# Side-chain replacements in a minibinder for phosphoribosylformylglycinamidine synthase

The starting design is a 71-residue minibinder modelled against phosphoribosylformylglycinamidine synthase from Eubacteriales, possibly just one domain of that enzyme. The binder's third strand pairs with a target strand through backbone hydrogen bonds. The loop that follows runs beside a target loop, and the binder's helix rests against both strand and helix residues of the target.

Target sequence: MKKSIDFFYRVAKEAGFAEDEYGNPSDCYLKIGFNLKKPVSAEKIEAEREKTKDDALKAAAEFLNIDVSLLSIVSEEEYLTETEKDLQN

Starting binder sequence: MDKVFLKVREYIDEDGRNVILYDVTIRNEKGEERIARIEFKAKGASLVVKEIEPEEIKDFVLRVFKFIDDD

The two are predicted to dock like this:
Amino acid sequence: MKKSIDFFYRVAKEAGFAEDEYGNPSDCYLKIGFNLKKPVSAEKIEAEREKTKDDALKAAAEFLNIDVSLLSIVSEEEYLTETEKDLQN
Amino acid sequence: MDKVFLKVREYIDEDGRNVILYDVTIRNEKGEERIARIEFKAKGASLVVKEIEPEEIKDFVLRVFKFIDDD
Repeated sequence: MKKSIDFFYRVAKEAGFAEDEYGNPSDCYLKIGFNLKKPVSAEKIEAEREKTKDDALKAAAEFLNIDVSLLSIVSEEEYLTETEKDLQN
Repeated sequence: MDKVFLKVREYIDEDGRNVILYDVTIRNEKGEERIARIEFKAKGASLVVKEIEPEEIKDFVLRVFKFIDDD
């Protein structure tokens, strides 16, 4: 049973939310988790996520005050890979 | 009756990545409960988060929460 519904997004570098060490615009990642009052099944979580994904994307762009085209829906795995993985050799 | 407020944290995580967190909480007669968390992370880059009005975040969370709880 799960107690949260999570949404994962890529914020395009054109939005101006991140800069590399040279001051160039860079992509960043956004995770938005909503805590539920009661635990629900994983199947219901997936159904609610699919049902609300378009509205959530639009609402996220609105509160970020950016064009919705600058947000892309990504998987949790991509989010973790891009934010948790260090490319050290 | 119910009050919604934000707690903002900015830090460098164990992997050296910049992280900005917004915890959205509700305070009511039963206590205080986090209802949402918004997290920005950047790999190999510094976060330059534009100023987001606390009311904008509260409105967004309540609007999306209504969709989720509304059956």

All structures and effects described here are computed by structure prediction, not measured. Each design is compared with the working design, meaning the best one so far.

## The loop and the binder's C-terminal end

What is the net effect on binding of changing the binder's serine 46 to lysine? No net effect is predicted, so the starting design remains the working design. Both residues make a backbone hydrogen bond from this loop position to the backbone of target Glu19. Such a bond needs no particular side chain, which probably explains the tolerance.

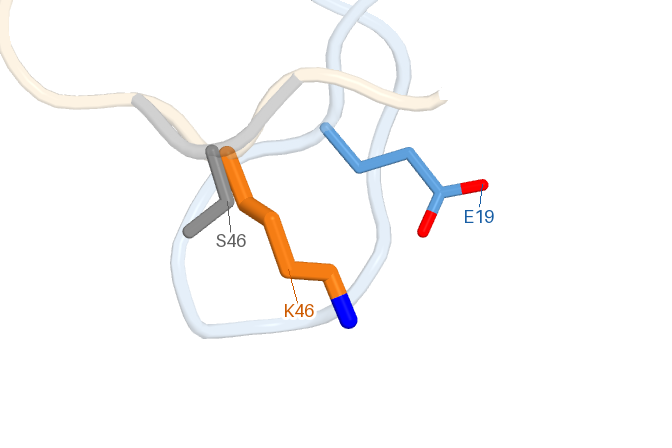
Serine 46 to lysine beside target Glu19, with the old side chain in gray, the new one in orange and the target in blue. Each close-up shows one of several predicted models, with close polar atoms joined by dashes; only those that persist from model to model count as bonds in the text.

What does aspartate 71 to asparagine do to affinity for the target? It leaves predicted affinity about the same and is not kept. The binder's terminal aspartate has no lasting contact, and the neutral asparagine only grazes target Lys44 and Glu48. Contacts along the binder's helix shift, with Phe67 gaining target Glu48 and Lys51 while binder Arg63 loses its salt bridge to target Glu62.

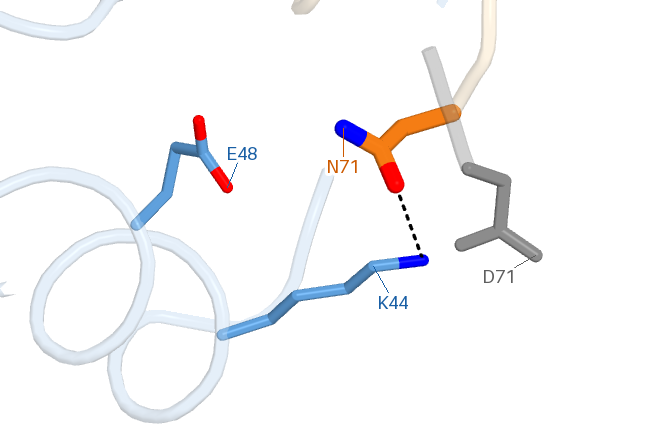
Aspartate 71 to asparagine near target Lys44 and Glu48, with the old binder laid onto the new pose.

Does phenylalanine 67 to isoleucine strengthen the binder's hold? No, modelled binding stays roughly where it was, and Phe67 remains. In the binder's helix, the ring lies against target Thr52 and Asp55, whereas the smaller isoleucine reaches only Thr52. The ring's extra contact with this polar surface seems to be worth little.

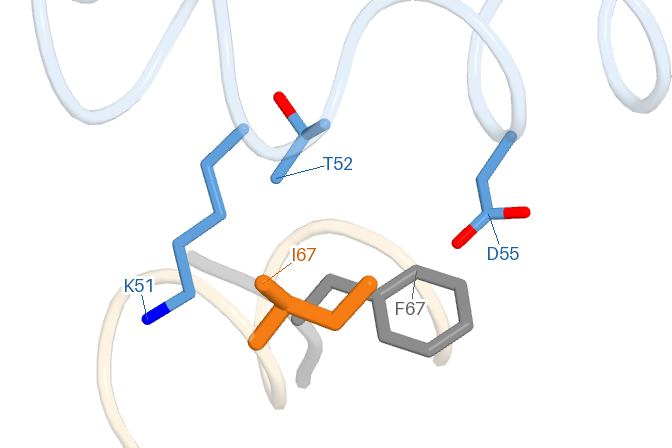
Phenylalanine 67 to isoleucine with target Lys51, Thr52 and Asp55.

## The paired strands

Is glutamate 39 to phenylalanine a neutral replacement? Yes, it is predicted to be neutral, and it is set aside. Glu39, in the binder's third strand, hydrogen-bonds to target Tyr79. Phenylalanine gives up that bond and lies against target Lys31, whose long side chain offers some nonpolar surface. The backbone pairing with Lys31 persists.

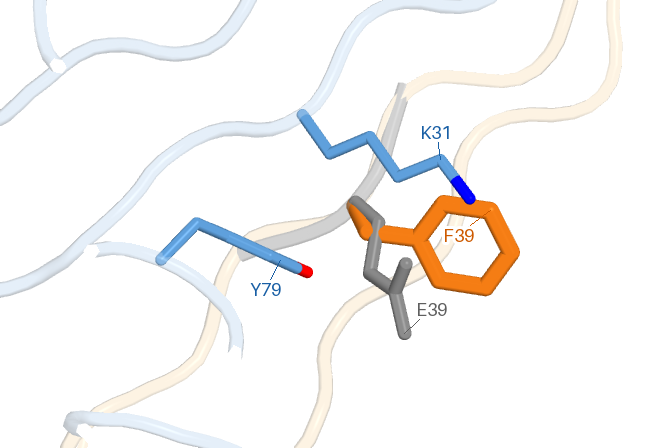
Glutamate 39 to phenylalanine with target Lys31 and Tyr79.

Suppose someone claims that glutamate 39 to leucine makes a better binder. Should you agree? No, its computed binding is about equal, so Glu39 stays. Leucine keeps the backbone bond to target Lys31 but has neither glutamate's bond to Tyr79 nor phenylalanine's packing. The strand pairing common to all of them appears to matter more than the side chain.

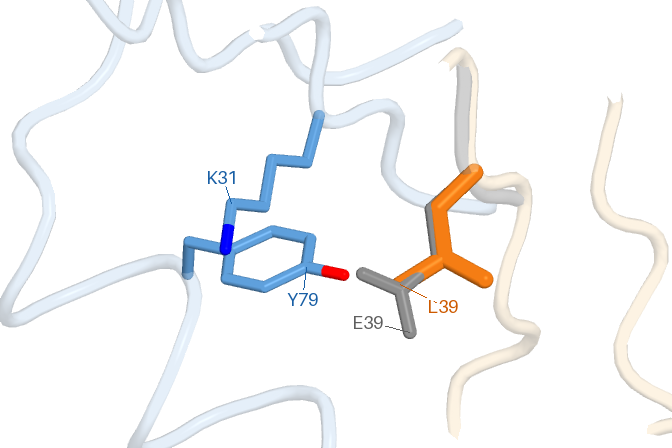
Glutamate 39 to leucine with target Lys31 and Tyr79.

## Around target Phe17, Glu19 and Phe63

Is the design with lysine 50 to valine a stronger or weaker binder? Neither: it is predicted to be on par with the working design, which stands. In the binder's loop, Lys50 rests on target Phe17 and hydrogen-bonds to the backbone of target Ala15. Valine retains the nonpolar contact and loses the hydrogen bond, suggesting that the bond is dispensable.

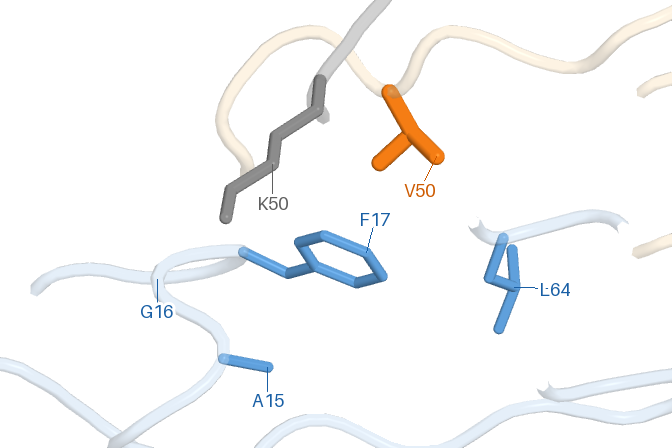
Lysine 50 to valine with target Ala15, Gly16, Phe17 and Leu64.

What is the net effect of changing valine 48 to isoleucine? The prediction shows none, and the replacement is dropped. Binder Val48 pairs with the backbone of target Phe17 and touches target Glu19. The slightly larger isoleucine preserves both interactions and adds packing against Phe17, apparently too little to matter.

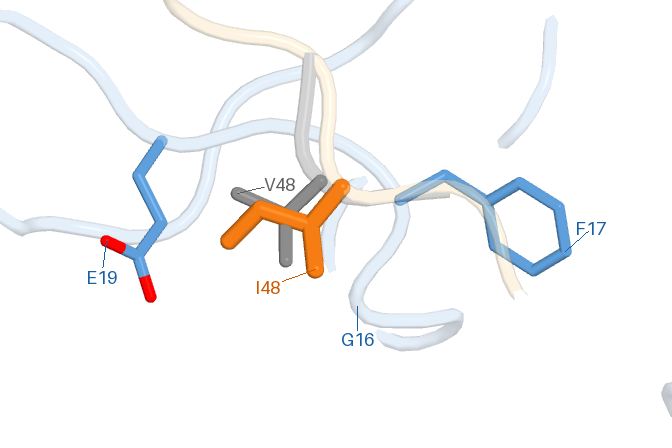
Valine 48 to isoleucine with target Gly16, Phe17 and Glu19.

What does isoleucine 57 to alanine do to affinity? It leaves the expected affinity alone, so Ile57 is retained. Either side chain at this position in the binder's helix only brushes target Phe63, so there is presumably little interface to lose. Binder Lys43 also comes away from target Glu82, at no evident cost.

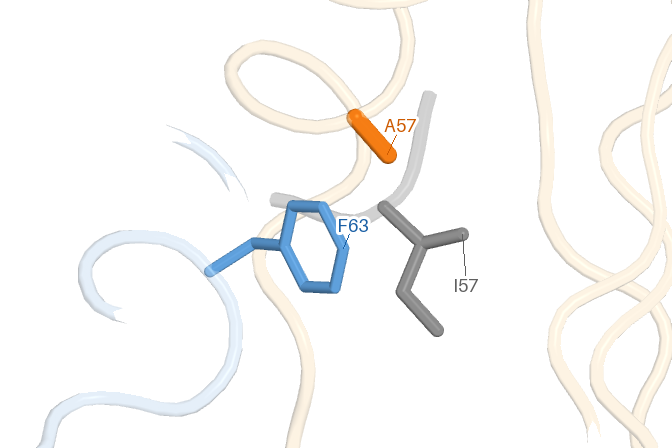
Isoleucine 57 to alanine beside target Phe63.

Does lysine 50 to proline strengthen the binder's hold? Yes, predicted binding is far stronger, and this becomes the working design. Like valine, proline keeps the contact with target Phe17 and loses the bond to target Ala15. Elsewhere, binder Ile35 settles against target Asn35, while binder Arg34 loses its backbone bond to Asn35 and approaches the similarly charged target Lys37.

These contacts do not explain so large a gain. Since valine also removes the lysine's charge without benefit, a plausible inference is that proline's ring holds the loop's backbone in a shape that suits the target.

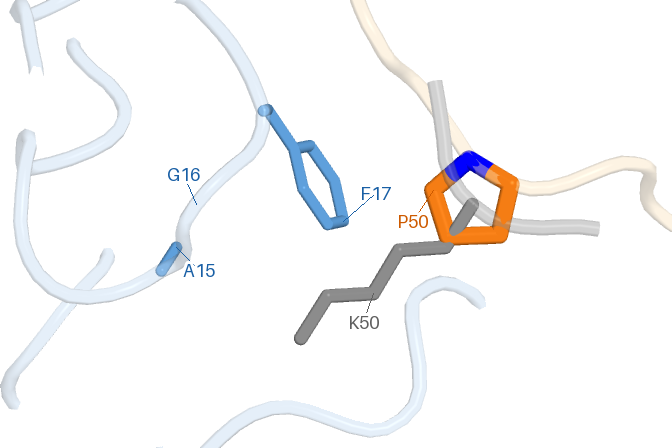
Lysine 50 to proline with target Ala15, Gly16 and Phe17.

With Pro50 in place, is serine 46 to lysine neutral for binding? Yes, it is again computed to be neutral, and Ser46 stays. The backbone bond to target Glu19 is unchanged. Although that glutamate carries the opposite charge, the lysine forms no salt bridge with it.

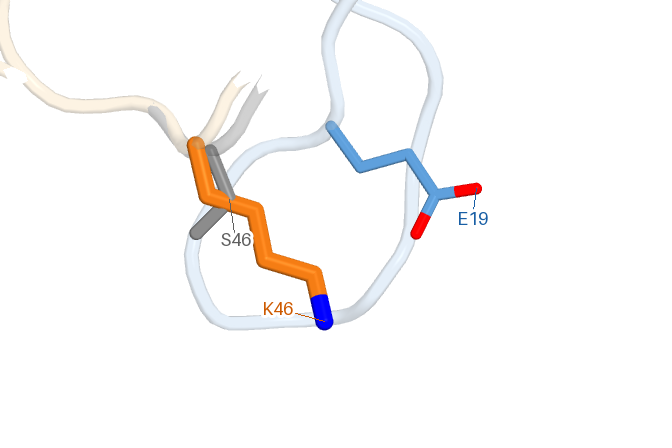
Serine 46 to lysine beside target Glu19.

Would you agree that valine 49 to methionine improves on the working design? You should disagree: it is predicted to bind worse and is not adopted. Both residues at this binder loop position lie against target Phe17, and methionine even adds a backbone bond to it. Binder Arg34 and Ile35 return to their contacts from before Pro50. The contacts give no clear cause, but a flexible methionine may support the loop's shape less well than a compact, branched valine.

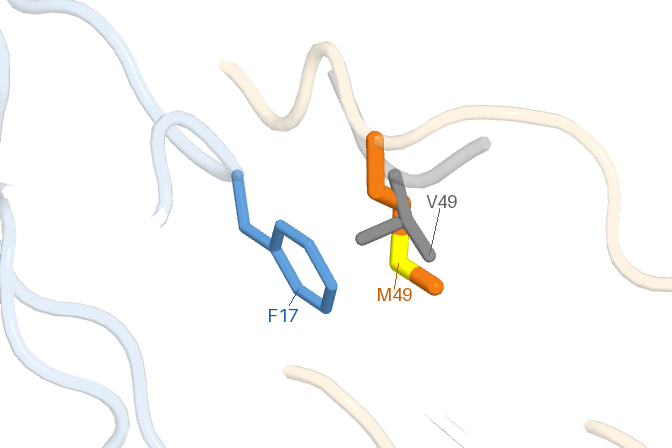
Valine 49 to methionine beside target Phe17.

## The polar edges

Does arginine 17 to asparagine give a stronger or weaker binder? A stronger one in the prediction, and it joins Pro50 in the working design. From the binder's second strand, Arg17 touches target Thr83 and Glu84 and hydrogen-bonds to their backbone. Asparagine keeps these interactions only with Thr83.

Other binder residues gain contacts: Asp15 meets target Glu84, Lys43 meets target Thr83, and Asp70 bonds to the backbone of target Lys37. The shorter, neutral side chain may let the target's C-terminal stretch settle more comfortably against the binder.

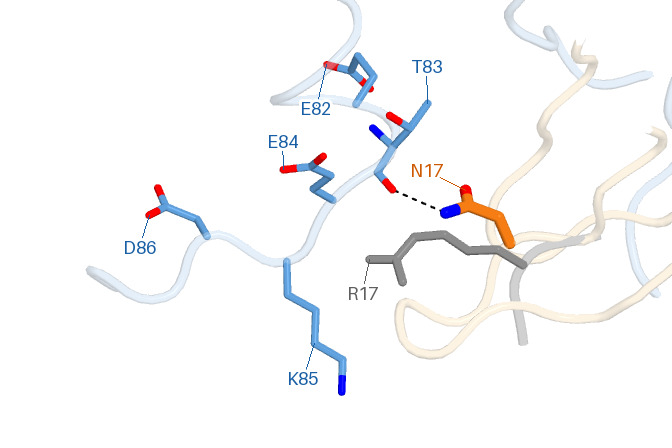
Arginine 17 to asparagine with target Glu82, Thr83, Glu84, Lys85 and Asp86.

What is the net effect of aspartate 71 to asparagine in this working design? There is no net change in modelled binding, so Asp71 remains. The aspartate only skims target Lys37, while asparagine hydrogen-bonds to target Glu48 and lies against it and Lys51. However, binder Asp70 loses its hold on target Leu36 and Lys37, so the tail seems to trade one set of contacts for another of similar value.

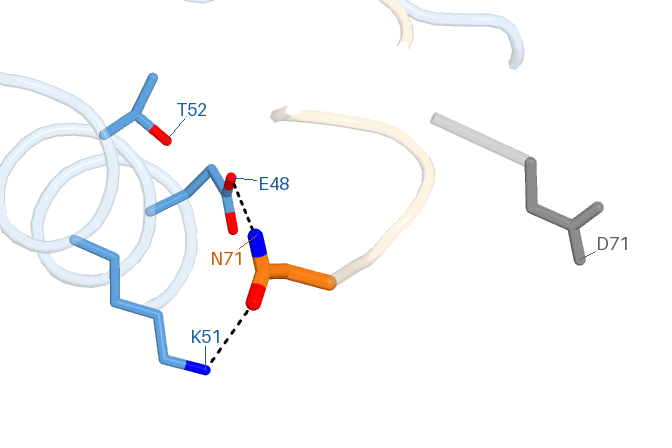
Aspartate 71 to asparagine near target Glu48, Lys51 and Thr52, with the old binder laid onto the new pose.

## The nonpolar faces of the loop and helix

What does leucine 47 to alanine do to affinity? It sharply reduces predicted affinity, and Leu47 is kept. The leucine extends from the binder's loop to target Cys28. Alanine falls short, making only glancing contact with target Phe17 and Ala18, and binder Val48 loses its packing against target Glu19. New backbone bonds elsewhere do not compensate, which suggests that leucine's nonpolar bulk anchors the loop.

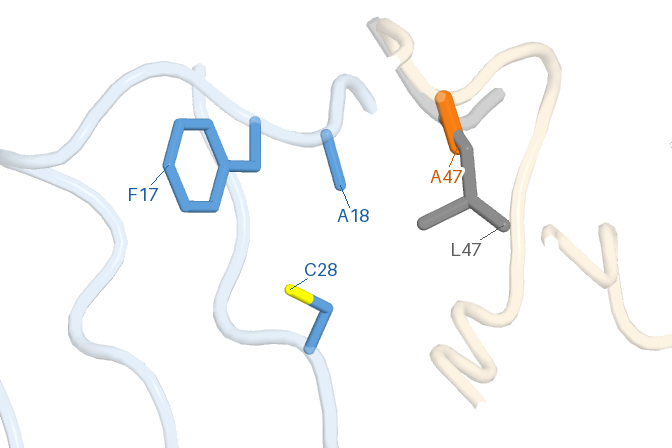
Leucine 47 to alanine with target Phe17, Ala18 and Cys28.

Does phenylalanine 60 to valine tighten the binder's grip? No, binding is expected to weaken, so the working design is unchanged. From the binder's helix, Phe60 spans target Ile32 and Phe34 on the strand and Ala59, Ala60 and Phe63 on the helix. Valine reaches only Ala59 and Phe63, probably leaving this hydrophobic patch underfilled.

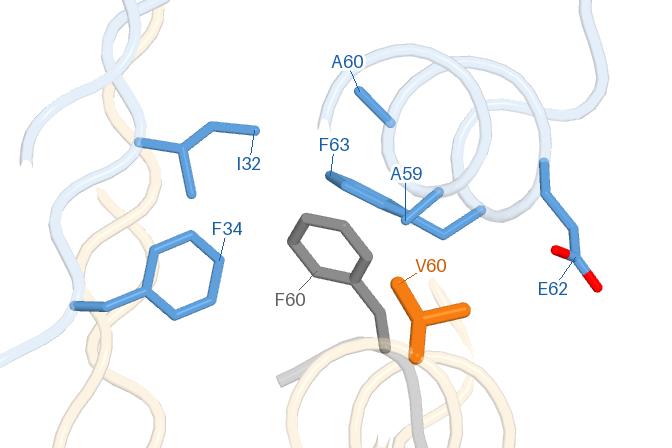
Phenylalanine 60 to valine with target Ile32, Phe34, Ala59, Ala60, Glu62 and Phe63.

Is valine 64 to leucine a neutral replacement? No, it is predicted to be strongly detrimental, and Val64 stays. This residue in the binder's helix sits against target Phe34. Leucine keeps that contact and also reaches target Phe7, while binder Ile35 loses its packing against target Asn35 and binder Asp15 its packing against target Lys85. The contacts alone do not settle the cause, but the longer side chain may crowd a site that valine already fills.

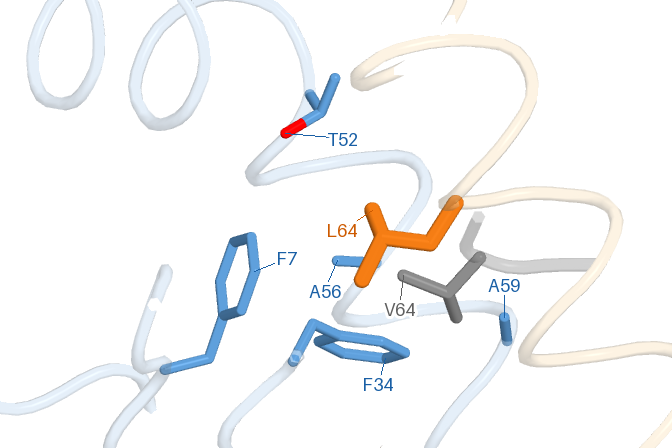
Valine 64 to leucine with target Phe7, Phe34, Thr52, Ala56 and Ala59.

## The whole interface

The best design of the series carries lysine 50 to proline and arginine 17 to asparagine. It is predicted to bind far better than the starting design, and its interface is modelled with confidence.

Final binder sequence: MDKVFLKVREYIDEDGNNVILYDVTIRNEKGEERIARIEFKAKGASLVVPEIEPEEIKDFVLRVFKFIDDD

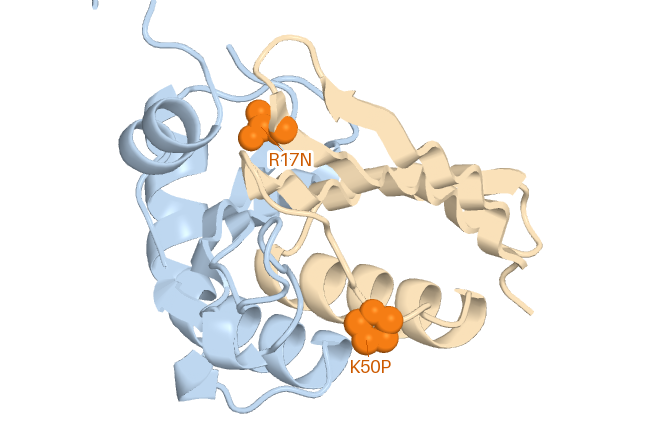
The final complex, with the target in pale blue, the binder in pale orange and the replaced side chains, Asn17 and Pro50, as orange spheres.

The predictions favor a binder that pairs its third strand with the target's backbone from Tyr29 to Asn35 and covers the adjoining nonpolar surface with closely fitted side chains. On the binder, that means leucine's reach at 47 toward target Cys28, a large aromatic ring at 60 between the target's strand and helix, and a compact valine at 64 against target Phe34. Beside target Phe17, they favor valine at binder position 49 and a rigid proline at 50. Near target Thr83, they prefer a short, neutral asparagine to arginine at binder position 17.

Binder positions 39, 46, 48, 57, 67 and 71 tolerate the replacements tried but gain nothing from them. The predictions argue against shrinking Leu47 or Phe60 and against lengthening Val49 or Val64, even where the larger residue adds a contact.